Designing a minibinder for an HPt domain

The binder covers a mostly helical surface of the HPt domain-containing protein from Cloacibacillus evryensis, running from a hydrophobic patch across small and polar residues to a group of basic side chains. The binder has 81 residues and makes contact through its second and third helices and a loop. Nothing here is measured: structures and outcomes alike are computed predictions.

Target sequence: MNINRLQQAGIDYKGGLARFLGDQELYEMVLMAFLTDDNLEKARLALGRGDREALFSCAHELKGSSGNSNMTGLYAASCELVSLLRGGADIGGAETAAGFARFEKAYTAAREGIKEASEA

Starting binder: SAIEELRPEFEEYVEDVKKNTGDPDVEGELRGFTKLVDIVFEAAEEREGEDEDSEERLENLREIFQTLKSQLEEDIEEEAQ

Structure prediction before any mutation:
Amino acid sequence: MNINRLQQAGIDYKGGLARFLGDQELYEMVLMAFLTDDNLEKARLALGRGDREALFSCAHELKGSSGNSNMTGLYAASCELVSLLRGGADIGGAETAAGFARFEKAYTAAREGIKEASEA
Amino acid sequence: SAIEELRPEFEEYVEDVKKNTGDPDVEGELRGFTKLVDIVFEAAEEREGEDEDSEERLENLREIFQTLKSQLEEDIEEEAQ
């Protein structure tokens, strides 16, 4: 995969590779599996219907998967969204909307980065 | 196979995390963690018939799982503050 493209997408490839003992094939399988993720779609629907628990669950799931994949951009945005909601931010409030926008941007960057890096 | 030996250990670990944290919010993080671990198991299955020392493969997988567990445990501990 194109490592520079992954780094531009918020994916710390070298750090992630180290977590898998330098097994490049395994780590790249982990990254490619992200392309089947549906948590952004679920989170957007949850936000639109005011379902705080569902939105919180999506952000937690992505925190759990992105941390070990070393998708540091998405991990940071997922942590922020979890923290906002845990701190009592209103689901329909401006703070939640801004946090969701950053979450969506980080998710989309990672997904497109993985797609483009695998084409090279 | 290494997978048949490690899978019960992983399942026990996940149950212990649920029991010891007492925080239902951790279930989301466990789903993300488990999805990643399932990929590691799947990759190991595809490669298991390729000759190599199975004890060494098992040790490498155990080390990978320790690293993955450490990240999860740090996340859970941080949220408990």

Each trial makes replacements in the parent, the best binder so far, and is judged against it.

What happens on changing Glu29 to Thr, Arg31 to Asp, Gln71 to Trp and Glu79 to Trp?

Prediction: Computed binding goes down, and the parent stays. Both tryptophans find packing partners, but positions 29, 31 and 79 give up their salt bridges to target Lys63, Glu61 and Arg86. The added bulk probably cannot repay the lost charge pairing.

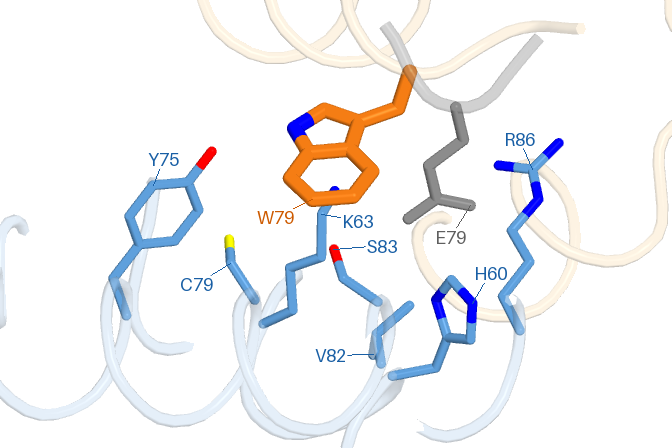
Glu79 to Trp near target Lys63, Cys79 and Arg86, with the old side chain gray, the new one orange and target residues blue. Throughout, dashed lines are the polar contacts of just the one model drawn; only those that persist from model to model count as bonds in the text.

How does the binder fare with Asp23 to Met, Leu68 to Lys, Gln71 to Val and Asp75 to Trp?

Prediction: The set is strongly disfavored by the calculation and is dropped. Met23 loses a salt bridge to target Arg86, while Val71 and Trp75 lose hydrogen bonds to target Arg19 and Tyr75. Lys68 puts a positive charge against target Phe20 and near Arg19, a likely further cost.

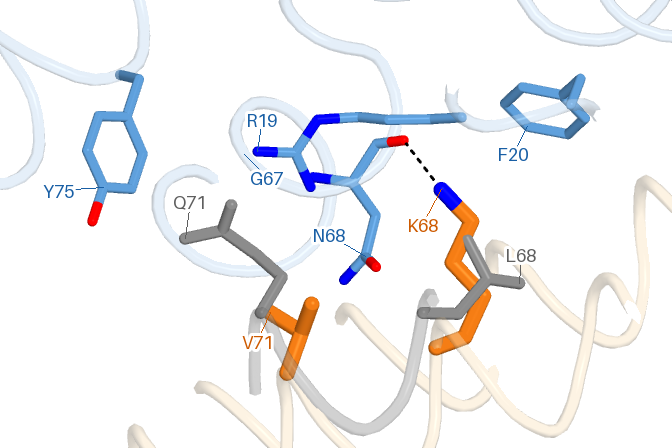
Leu68 to Lys and Gln71 to Val, with target Arg19, Phe20 and Asn68.

What about Asp25 to Glu, Asn60 to Phe, Gln71 to Tyr and Glu79 to Arg?

Prediction: The modelled interaction gets weaker, so none is kept. Binder Glu25 retains the salt bridge to target Arg86 and adds hydrogen bonding to target His60. Arg79, however, trades salt bridges for a like charge beside Arg86, and Tyr71 loses the hydrogen bond to target Arg19. These losses may outweigh the gains.

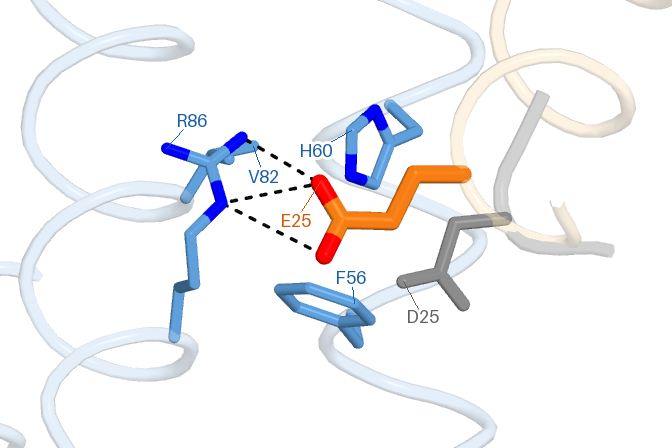
Asp25 to Glu, with target Phe56, His60 and Arg86.

What does Gly28 to Arg do alone?

Prediction: It is predicted to be damaging and is discarded. This helix 2 glycine only grazes the target, whereas arginine pairs with target Glu53 and lies against Phe56, Ser57 and His60. Elsewhere, binder Leu36 and Asn60 lose contact with target Phe20 and Leu21, suggesting that the binder shifts to make room.

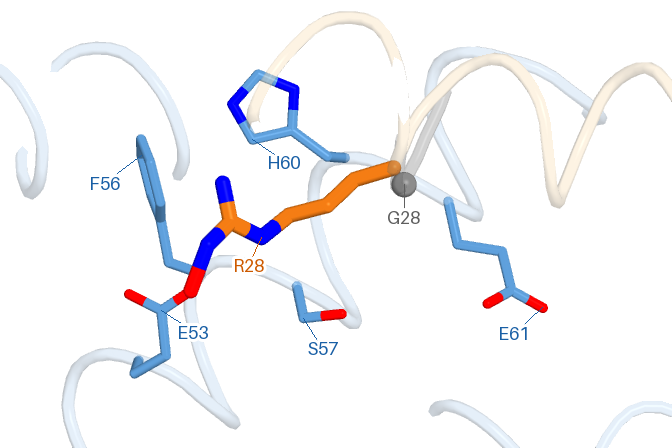
Gly28 to Arg, with target Glu53, Phe56, Ser57 and His60.

What follows from Pro24 to Ile, in the loop?

Prediction: Computed binding goes up, and Ile24 joins the parent. Neither residue makes lasting contact with the target. Nearby, binder Asp25 gains a backbone hydrogen bond with target Arg86, and binder Glu29 gains a hydrogen bond to target His60 but loses its salt bridge. Removing proline may let the loop settle differently, though the contacts give no clear explanation.

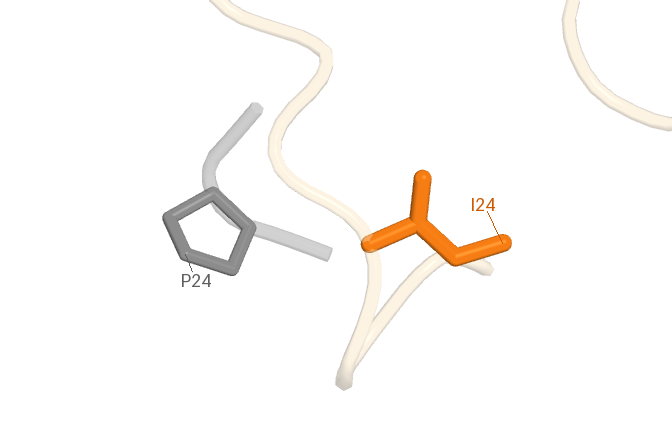
Pro24 to Ile, with the old binder laid onto the new pose and no target residue close enough to draw.

How do Glu29 to Tyr, Asp38 to Asn, Ala43 to Leu and Ile64 to Val work together?

Prediction: The calculation favors them, and all four are carried forward. Tyr29 rests on target His60 and Lys63, as glutamate does, and also covers Gly64. Leu43 extends beyond target Met29 to Glu25 and Leu26. Val64 keeps the contacts with target Phe20 and Leu21, and position 38 stays off the interface. Fuller packing at 29 and 43 is a plausible cause, but no replacement is tested alone.

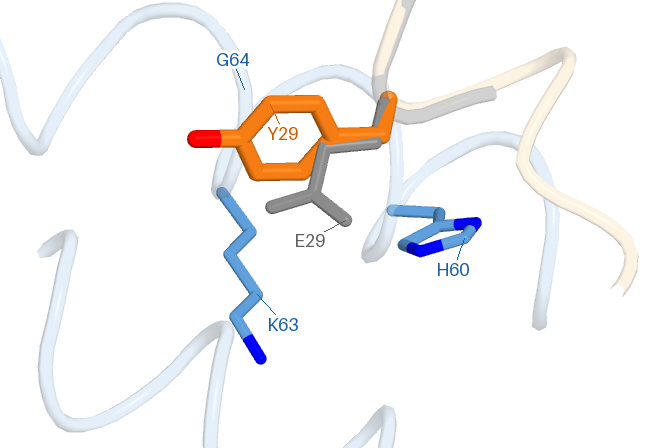
Glu29 to Tyr, with target His60, Lys63 and Gly64.

What is the effect of Arg57 to Met?

Prediction: Computed binding is about level, and the parent stays. Neither side chain at this helix 3 position holds a contact with the target, which probably explains the indifference.

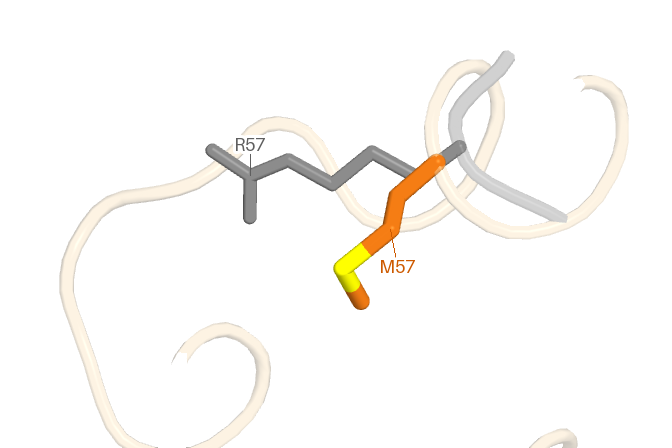
Arg57 to Met, with no target residue near enough to show.

And Glu63 to Gln?

Prediction: The replacement is predicted to be tolerated, but is not adopted. Both residues lean on target Leu21, a nonpolar contact that seems not to need the charge.

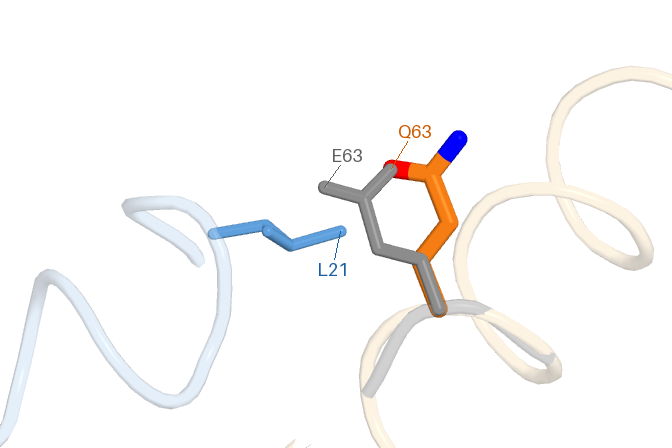
Glu63 to Gln beside target Leu21.

What comes of Phe33 to Lys, Arg47 to Met, Leu68 to Ala and Glu79 to Lys?

Prediction: Computed binding goes down sharply, and the set is rejected. No reliable bound arrangement emerges, so the new contacts are unknown. In the parent, Phe33 shares a backbone hydrogen bond with target Gly64, Leu68 sits on target Phe20, Arg47 pairs with target Asp23 and Glu25, and Glu79 pairs with target Lys63 and Arg86. Packing and charge matching probably suffer together.

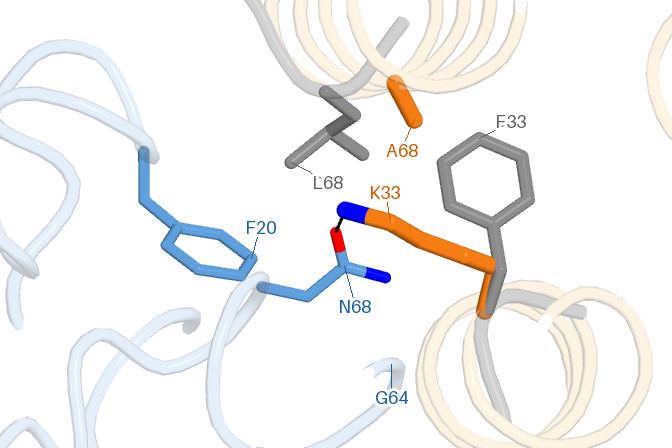
Phe33 to Lys and Leu68 to Ala, with target Phe20, Gly64 and Asn68.

How does the interface respond to Gly32 to Ala?

Prediction: The modelled interaction gets much weaker, so glycine remains. The added methyl presses on target Gly64 and Ser65, which glycine only brushes, and binder Phe33 loses its backbone hydrogen bond to Gly64. The helices apparently approach too closely here to admit even a small side chain.

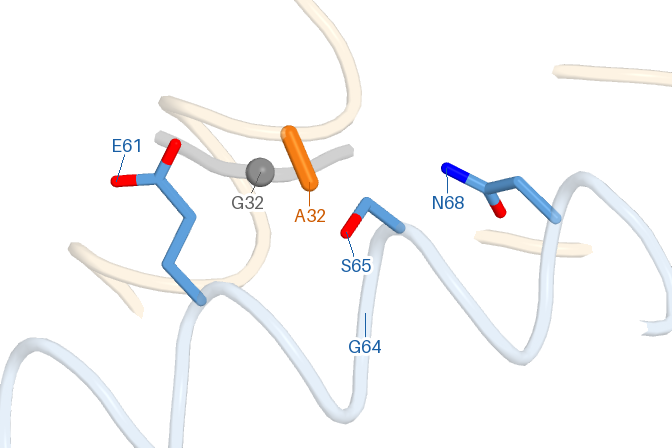
Gly32 to Ala, with target Glu61, Gly64 and Ser65.

What does Leu36 to Ile bring?

Prediction: There is little change in computed binding, and leucine is retained. Isoleucine keeps target Phe20 but exchanges Val30, Asn68 and Ser69 for Ser65. This patch seems to accept more than one hydrophobic shape.

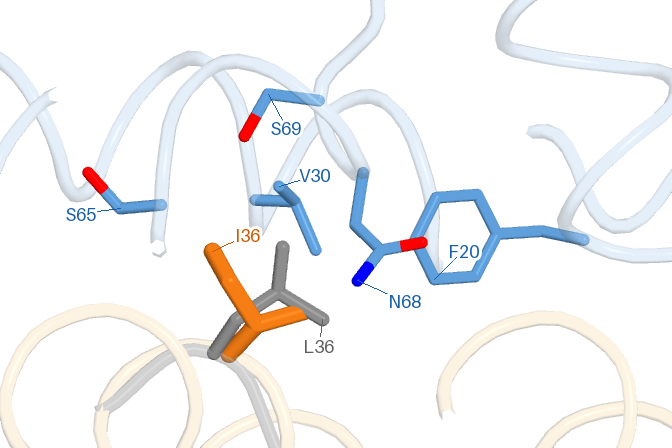
Leu36 to Ile, with target Phe20, Val30 and Ser65.

What if the trial combines Leu36 to Phe, Leu43 to Ala, Arg47 to Leu and Asp75 to Gly?

Prediction: The calculation disfavors the combination, leaving the parent in place. Phe36 keeps all of leucine's partners, but Ala43 reaches only target Met29. Leu47 cannot form the salt bridges to target Asp23 and Glu25, and Gly75 loses target Lys63 and Tyr75. These losses are the likelier cause.

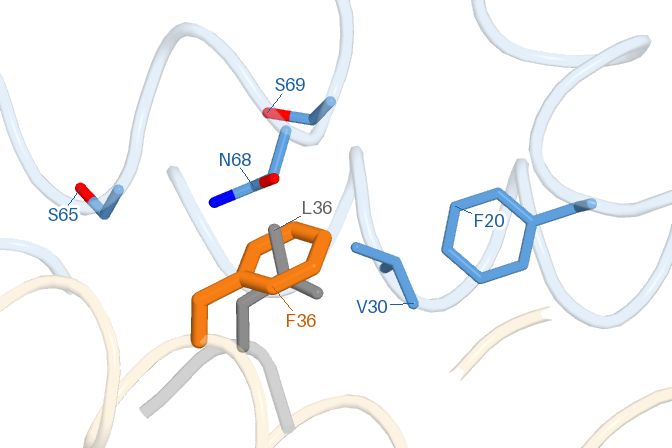
Leu36 to Phe, with target Phe20, Val30, Ser65, Asn68 and Ser69.

How does Asp25 to Thr turn out?

Prediction: Computed binding goes down, and aspartate stays. Threonine only skims target His60, and the loop's backbone hydrogen bond with target Arg86 disappears. Contacts with target Gly64, Phe20 and Leu21 are also lost, so this loop residue may help seat the whole binder.

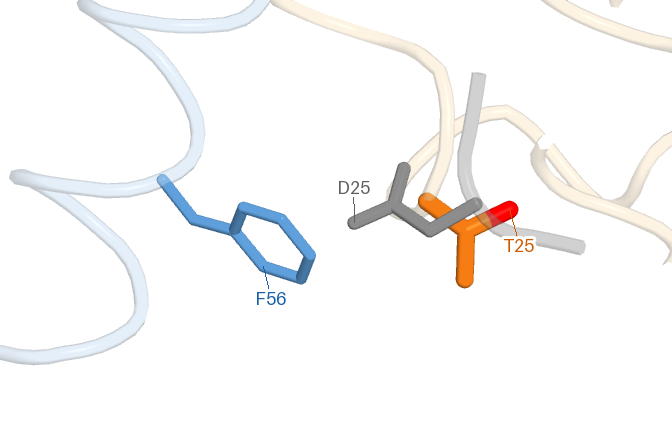
Asp25 to Thr, with target Phe56.

Where does Glu46 to Arg lead?

Prediction: The modelled interaction is essentially unchanged, and the parent stays. Glutamate at this helix 2 position has no lasting partner on the target, and arginine merely brushes target Met29. The site is probably too peripheral for the charge reversal to matter.

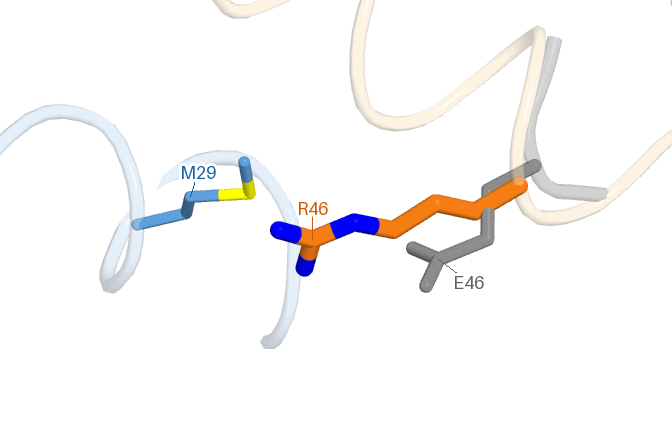
Glu46 to Arg, with target Met29.

What results from Asp25 to Val, Gln71 to Ile, Asp75 to Glu and Glu79 to His?

Prediction: The set is predicted to be very damaging and is not kept. Ile71 cannot make glutamine's hydrogen bonds to target Arg19 and Tyr75. Glu75 pairs with target Lys63 but lets go of Tyr75, His79 loses glutamate's salt bridges, and Val25 loses the backbone bond with target Arg86. The polar network probably suffers as a whole.

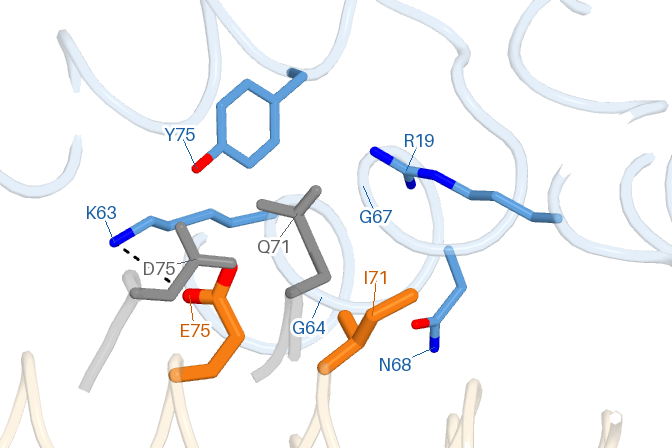
Gln71 to Ile and Asp75 to Glu, with target Arg19, Lys63, Asn68 and Tyr75.

What does the calculation make of Ile39 to Ala?

Prediction: It is predicted to be tolerated, with no clear gain, so isoleucine remains. Ile39 lies against target Met29, Val30 and Ala33, while alanine reaches only Val30. Binder Glu42 picks up a contact with Met29, which may offset part of the loss.

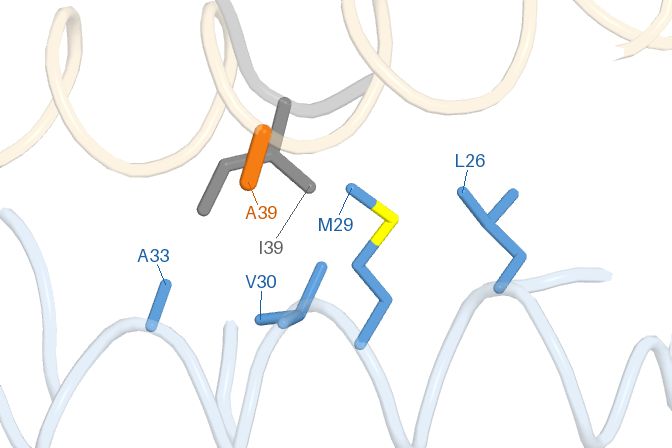
Ile39 to Ala, with target Leu26, Met29, Val30 and Ala33.

The best design overall carries Pro24 to Ile, Glu29 to Tyr, Asp38 to Asn, Ala43 to Leu and Ile64 to Val. Its computed binding is far better than that of the starting binder, and its interface is predicted with confidence.

Final binder: SAIEELRPEFEEYVEDVKKNTGDIDVEGYLRGFTKLVNIVFELAEEREGEDEDSEERLENLREVFQTLKSQLEEDIEEEAQ

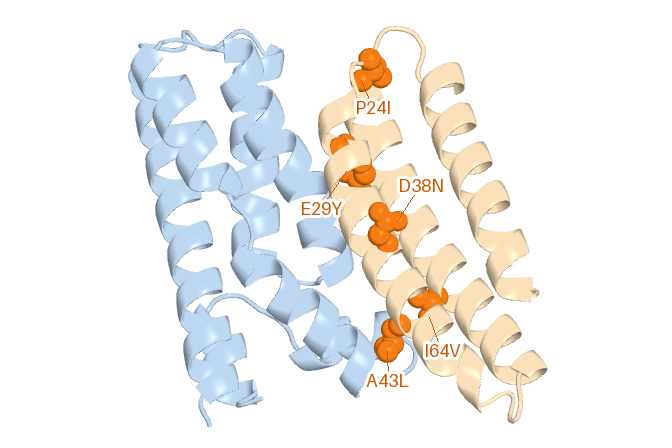
The whole final complex, with the target pale blue, the binder pale orange and the side chains that differ from the start as orange spheres.

Against this target, the predictions favor a hydrophobic core with matched charges on either side. Binder Leu36, Val40, Leu43, Val64 and Leu68 cover the patch formed by target Phe20, Leu21, Leu26, Met29 and Val30, with some freedom of shape at binder positions 36 and 39. Glycine at binder position 32 appears to allow the close approach that joins the backbones of binder Phe33 and target Gly64. Isoleucine is favored over proline in the loop at 24, and the favored Tyr29 and Leu43 come as part of a group.

Around that core, the calculation prefers binder Arg47 facing target Asp23 and Glu25, binder Arg31 facing target Glu61, and acidic residues at binder positions 25, 75 and 79 near target His60, Lys63 and Arg86. Binder Gln71 supplies hydrogen bonds to target Arg19 and Tyr75. Most of these preferences are inferred from combined replacements, whereas single ones show binder positions 46, 57 and 63 to be forgiving. The predictions argue against enlarging binder Gly28 or Gly32, placing positive charge beside target Arg19 or Arg86, and trading the polar network for hydrophobic bulk.